# Reading a nanobody interface on a bacterial cupin, one mutant at a time

The residue to watch on this target was a histidine, set in a glycine-rich loop where the nanobody's first and third CDRs met. The target was a cupin domain-containing protein from Myxococcota, and the binder was a VHH. The structures and the effects on binding were all computed, not measured, so any of them may be mistaken.

Target: MQIGHGPPSRRQAMFGGHGEVLVWDLLAGQPAAPFTSVLSCVLEAGGHVGRHVQQRDSEIVVGLTGCGEATVDGRAQPFGPGTVVFLPFRSTLELRNERADAPLRYLIVKATPAASEPKPAPARDDEPPER

Starting nanobody: EVQLVESGGGLVQPGGSLRLSCAASGSIFNITFMAWYRQAPGKGRELVAGIFDTGKTVYADSVKGRFTISRDNAKNTLYLQMNSLRPEDTAVYYCAFKAGGGDYKKGTDYWGQGTLVTVSS

Numbering ran sequentially along each chain, not by an antibody scheme. The histidine was the target's His18. In the starting model the binder's Phe33 (CDR1), Phe52 (CDR2) and Lys98 (CDR3) all lay against it. Binder Asp53 formed a salt bridge with target Arg96, Lys56 paired with target Glu69 and Glu98, and Tyr104 and Lys106 covered the far side through CDR3.

## The His18 patch and Tyr104

The first mutant was T32S/Y104V. Binder Thr32 only grazed the target's His18 and His48. Tyr104 did more, resting on target Phe15, His52 and Pro128 while its side chain hydrogen-bonded to the backbone of Val53. The pair of substitutions was predicted to be harmless, no better and no worse, so the starting design remained the running best. Val104 had no steady contact, but binder Gly101 gained a backbone hydrogen bond with target Gly16, which may have made up for the loss.

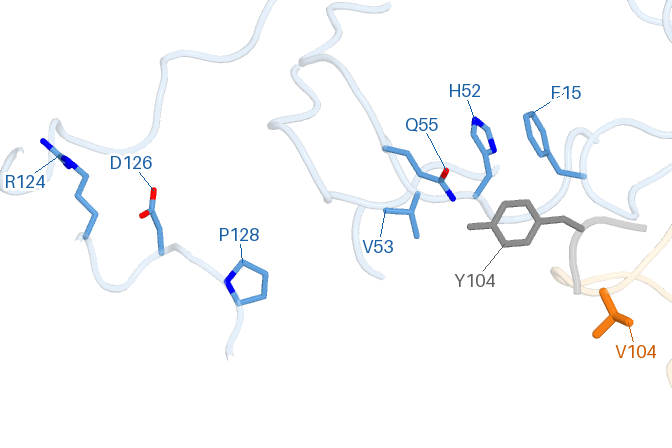
Close-up of Y104V, with the old side chain in gray, the new one in orange and target residues including Phe15, His52, Val53 and Pro128 in blue. Only one of the repeated predictions is pictured each time, with dashes for its possible hydrogen bonds; some don't hold up in repeat predictions, and the text doesn't count them.

F33Y/G100D came next. Phe33 sat against target His18, and Gly100 in CDR3 touched Gly16 lightly. The predicted effect was strongly negative, and the mutant was dropped. The model could not place it reliably, so its new contacts can't be read. One substitution added a hydroxyl and the other a negative charge, and either may have been unwelcome.

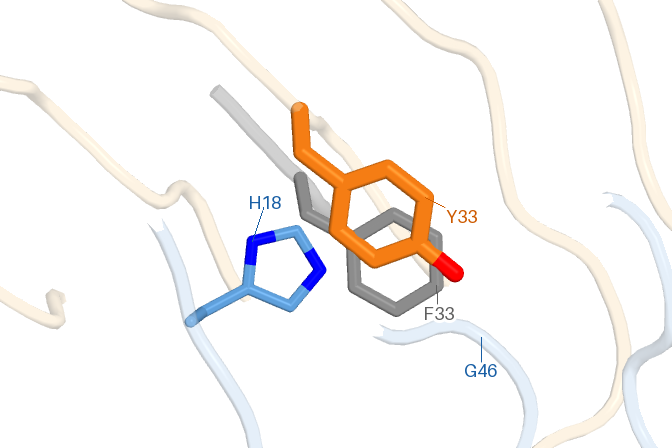
Close-up of F33Y beside the target's His18 and Gly46.

F33L/F52Y/G100D kept the Asp100 change, put leucine at 33, and altered Phe52, which touched target His18, Gly46 and Arg96. It too was predicted to weaken binding greatly, and was not kept. Again there was no dependable pose. Leucine is not aromatic, which may have mattered beside His18, but three changes at once leave the cause open.

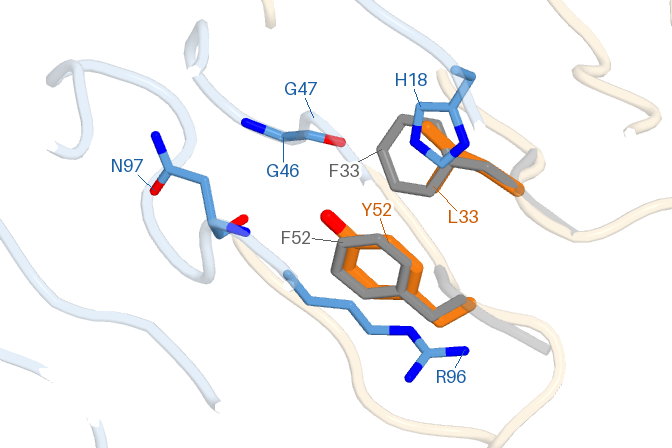
Close-up of F52Y and F33L, laid onto the earlier design's pose, near the target's His18, Gly46 and Arg96.

## The CDR3 tip and the Arg96 salt bridge

F29S/D103G changed two quiet positions: Phe29 had no steady target contact, and Asp103 only skimmed target Asp126. This mutant was predicted to be helpful, and both substitutions were carried forward. Ser29 still touched nothing steadily, Gly103 brushed Phe15 and Gly16, and the unchanged Thr32 now hydrogen-bonded to His18. The contacts don't show which substitution mattered.

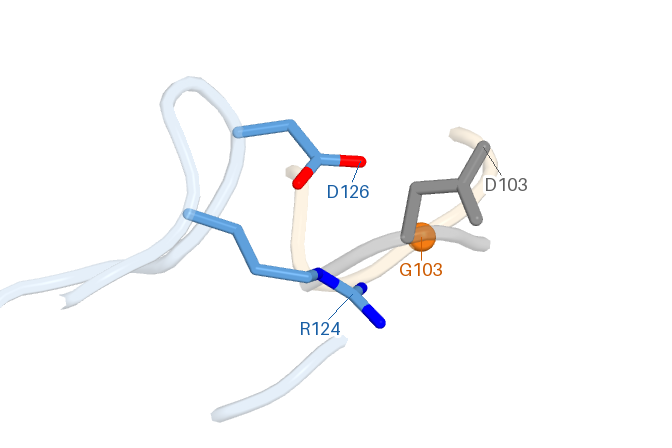
Close-up of D103G near the target's Arg124 and Asp126.

On that background, D53M/Y104W replaced the partner of target Arg96 and the tyrosine resting on Phe15 and His52. Binding was predicted to be much weaker, so the running best stood. No trustworthy pose came out, but methionine carries no charge and could not have kept the salt bridge, a likely part of the loss.

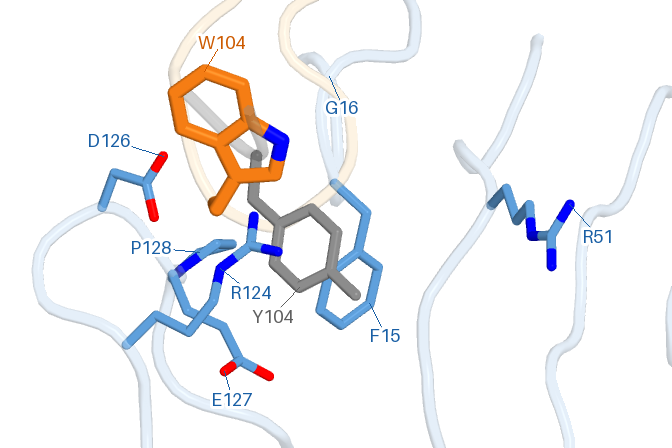
Close-up of Y104W, laid onto the earlier design's pose, near the target's Phe15, Arg51 and Pro128.

Y59F/Y104L paired a light touch on target Ala100, from Tyr59, with the same CDR3 tyrosine. This mutant was predicted to be very harmful and was set aside. Phe59 kept its light touch, whereas Leu104 held nothing steadily. Leucine cannot make the tyrosine's side-chain hydrogen bond, which may explain much of the drop.

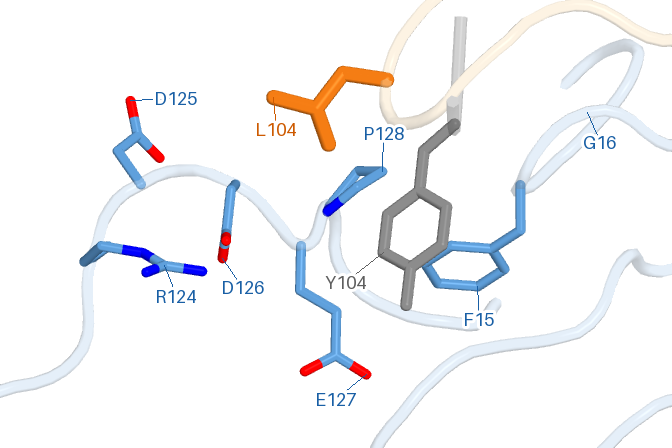
Close-up of Y104L near the target's Phe15, Gly16 and Pro128.

## Across CDR3, from Lys98 to Lys106

F33Q/Y104V/K106R touched three contact residues: Phe33 on His18, Tyr104 on Phe15 and His52, and Lys106 on target Gln12 and Ala13. The predicted effect was strongly negative, and nothing was carried forward. The pose was too uncertain to interpret. K106R kept the positive charge, so the lost aromatic rings look the likelier problem, though nothing separated them.

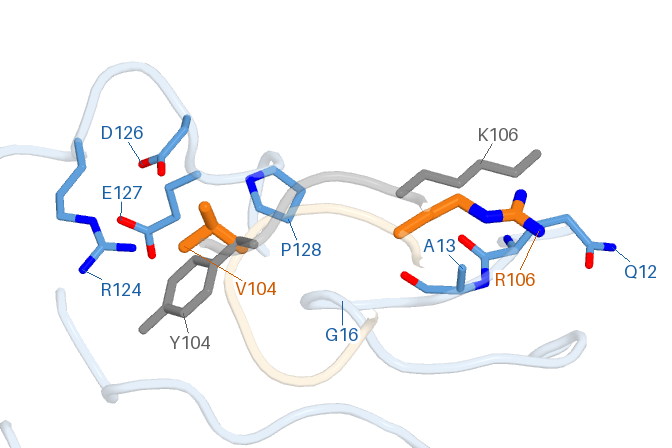
Close-up of Y104V and K106R, laid onto the earlier design's pose, near the target's Gln12, Ala13 and Pro128.

D53W/K98N/Y104I removed the acid facing Arg96, the lysine resting on His18, and the tyrosine. It was predicted to weaken binding severely, leaving the running best unchanged. With no reliable model of the new contacts, the plainest inference is that losing the charge opposite Arg96 hurt.

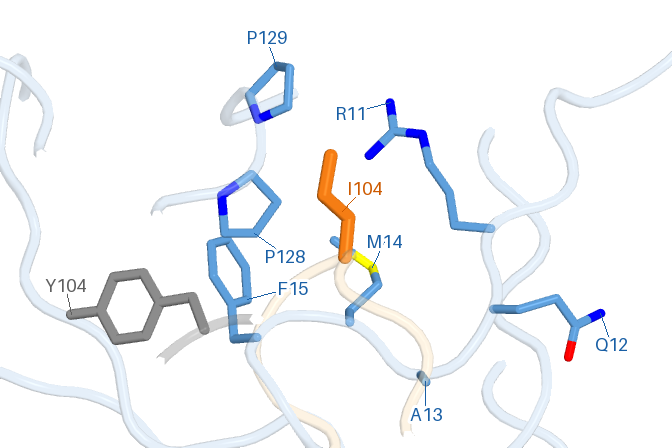
Close-up of Y104I, laid onto the earlier design's pose, near the target's Gln12, Phe15 and Pro128.

F33I/Y59F/G103H combined the His18 contact, the light touch on Ala100, and Gly103, which brushed Phe15 and Gly16. This mutant, too, was predicted to be very harmful and was rejected. Its pose was unclear. Isoleucine is greasy but not aromatic, a possible reason, while the bulkier His103 may have contributed.

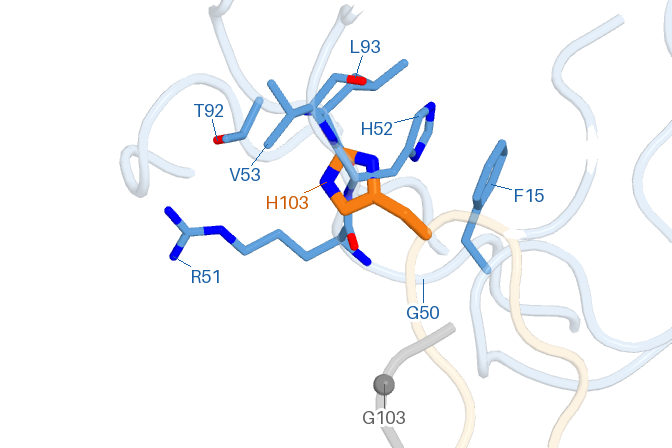
Close-up of G103H, laid onto the earlier design's pose, near the target's Phe15, Arg51 and His52.

## CDR1 against the glycine loop

T32L/G103D worked on Thr32, which hydrogen-bonded to target His18 and lay on His48, and on Gly103, which brushed Phe15 and Gly16. It was predicted to strengthen binding, and both substitutions joined the running best, returning position 103 to its original aspartate. Leu32 settled on Gly17 and His18, and binder Ala60 reached Asp101, though Phe52 let go of His18. Asp103 had no steady contact, so the larger nonpolar side chain at 32 is the likelier source of the gain.

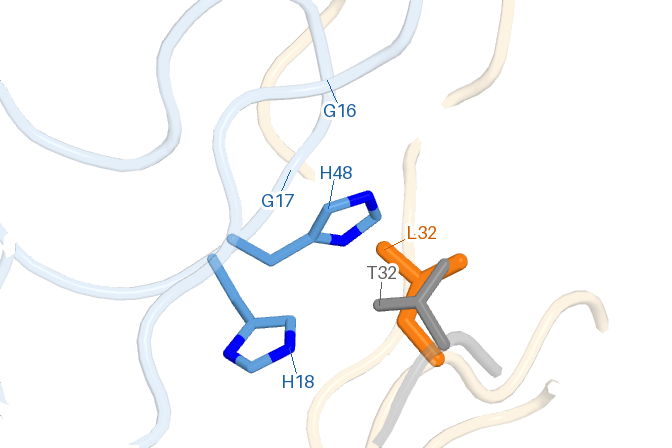
Close-up of T32L near the target's Gly17, His18 and His48.

L32R/Y104M then altered that new leucine and Tyr104, which now also shared a backbone hydrogen bond with Gly16. The predicted effect was strongly negative, so Leu32 and Tyr104 stayed. Arg32 hydrogen-bonded to the backbone of Gly16, but Met104 had no steady contact and Lys106 lost Ala13. One new polar contact probably did not repay those losses.

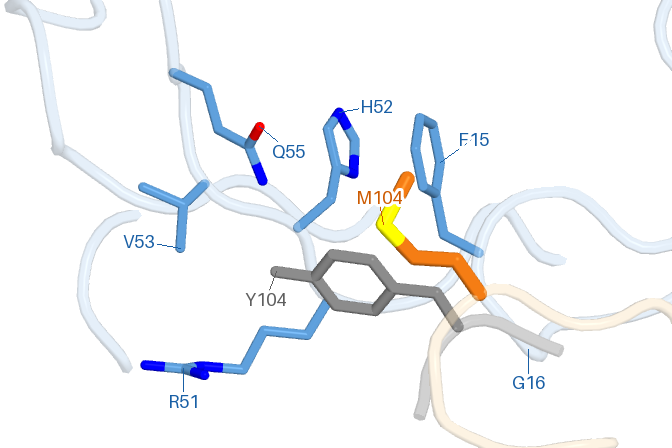
Close-up of Y104M near the target's Phe15, His52 and Val53.

L32I/K98G/Y104F changed Leu32 and Lys98, both on His18, along with Tyr104. It was predicted to be very harmful and was not adopted. No firm pose emerged. Phe104 kept the ring but lost the hydroxyl, and Gly98 had no side chain to offer His18; either could have counted.

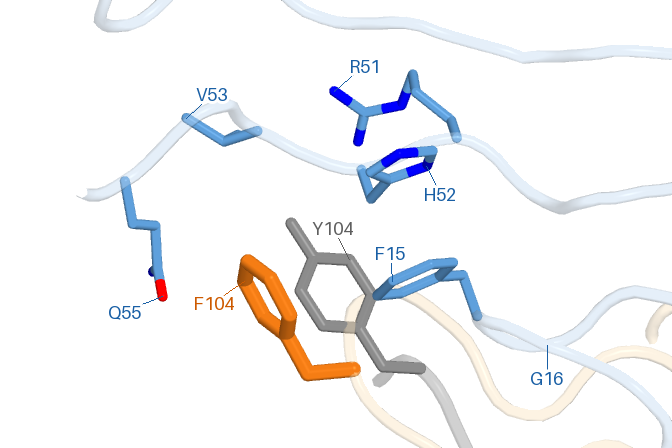
Close-up of Y104F near the target's Phe15, His52 and Val53.

## Phe33 and its CDR3 neighbors

F33L/G100D put leucine in place of the ring on His18 and aspartate where Gly100 grazed Gly16. The mutant was predicted to weaken binding greatly, and the running best held. The model gave no usable contacts. Loss of aromaticity at 33 remains a fair guess, but the new charge at 100 was never tested apart from it.

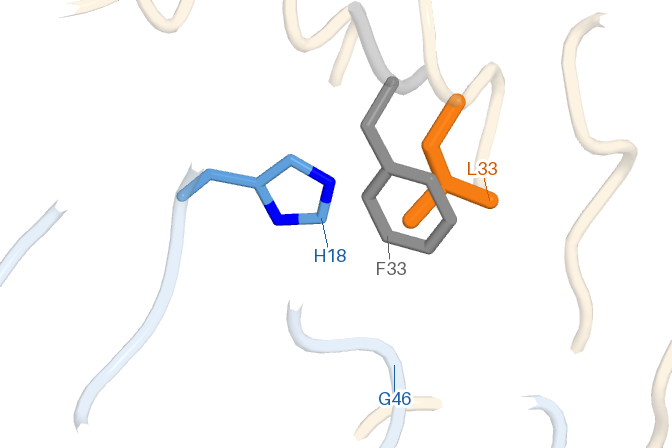
Close-up of F33L near the target's His18 and Gly46.

F33N/Y104R replaced both aromatic anchors, the one on His18 and the one on Phe15 and His52, with polar or charged side chains. Predicted to be very harmful, it was discarded. The pose could not be trusted, but losing two rings at once is a plausible cause.

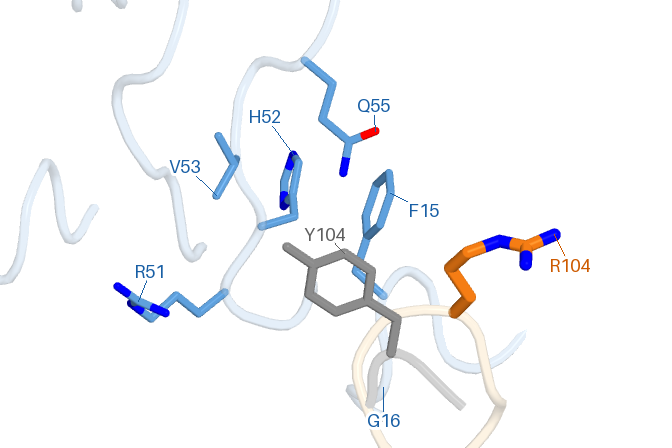
Close-up of Y104R, laid onto the earlier design's pose, near the target's Phe15, His52 and Val53.

## CDR2 and the Glu98 edge

V58I/G100S/K105R changed Val58, which lay on target Glu98, plus Gly100 and Lys105, which each touched Gly16 lightly. This mutant was predicted to be helpful, and all three substitutions were kept. Ile58 covered Ala100 as well as Glu98, and Phe52 gained contact with Glu98. Ser100 and Arg105 still only grazed Gly16, so the slightly larger side chain at 58 is the likelier contributor, though it was not isolated.

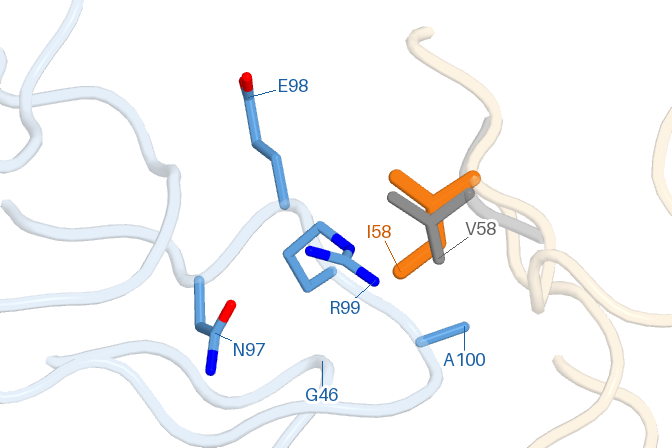
Close-up of V58I near the target's Glu98, Arg99 and Ala100.

That mutant was the overall best, predicted to bind far more strongly than the starting design. It differed by F29S, T32L, V58I, G100S and K105R.

Best design: EVQLVESGGGLVQPGGSLRLSCAASGSISNILFMAWYRQAPGKGRELVAGIFDTGKTIYADSVKGRFTISRDNAKNTLYLQMNSLRPEDTAVYYCAFKASGGDYRKGTDYWGQGTLVTVSS

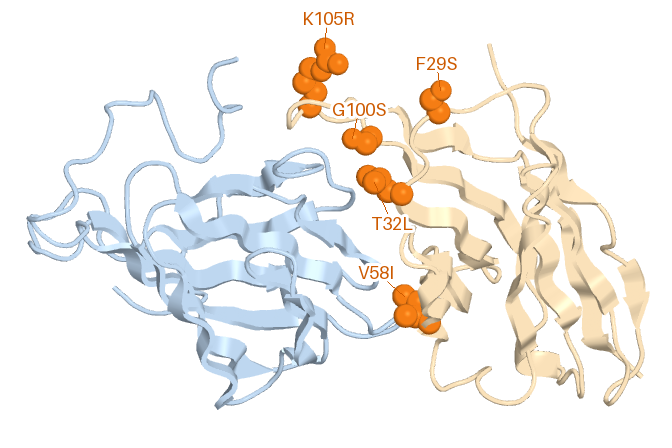
The whole final complex, with the target in pale blue, the binder in pale orange and the side chains that differ from the start as orange spheres.

## What this target wants from a binder

The predictions favored an aromatic side chain on His18. Phe33 outlasted tyrosine, leucine, isoleucine, glutamine and asparagine, although each arrived with other changes. Beside it, position 32 favored leucine; serine was neutral in the starting design, while arginine and isoleucine appeared only in poor combinations.

Tyr104 was worth keeping for its ring and its side-chain hydrogen bond to Val53. The evidence was not absolute: valine was tolerated once, early on, but every later replacement belonged to a much weaker mutant.

Charge mattered at the edges. The predictions favored an acid at 53 facing Arg96, and positive charge at 56 facing Glu98. Lys98 on His18 and Lys106 on Gln12 and Ala13 were also best left alone, with less certainty. At 58, a branched nonpolar side chain suited Glu98 and Ala100, with isoleucine favored over valine.

Position 103 gave no clear rule, since glycine and aspartate each appeared in improved designs. Serine at 100 was acceptable, whereas aspartate there appeared only alongside a changed Phe33 and remains a risk. Above all, the predictions advised against disturbing Phe33, Asp53 or Tyr104 while tuning the lighter contacts around them.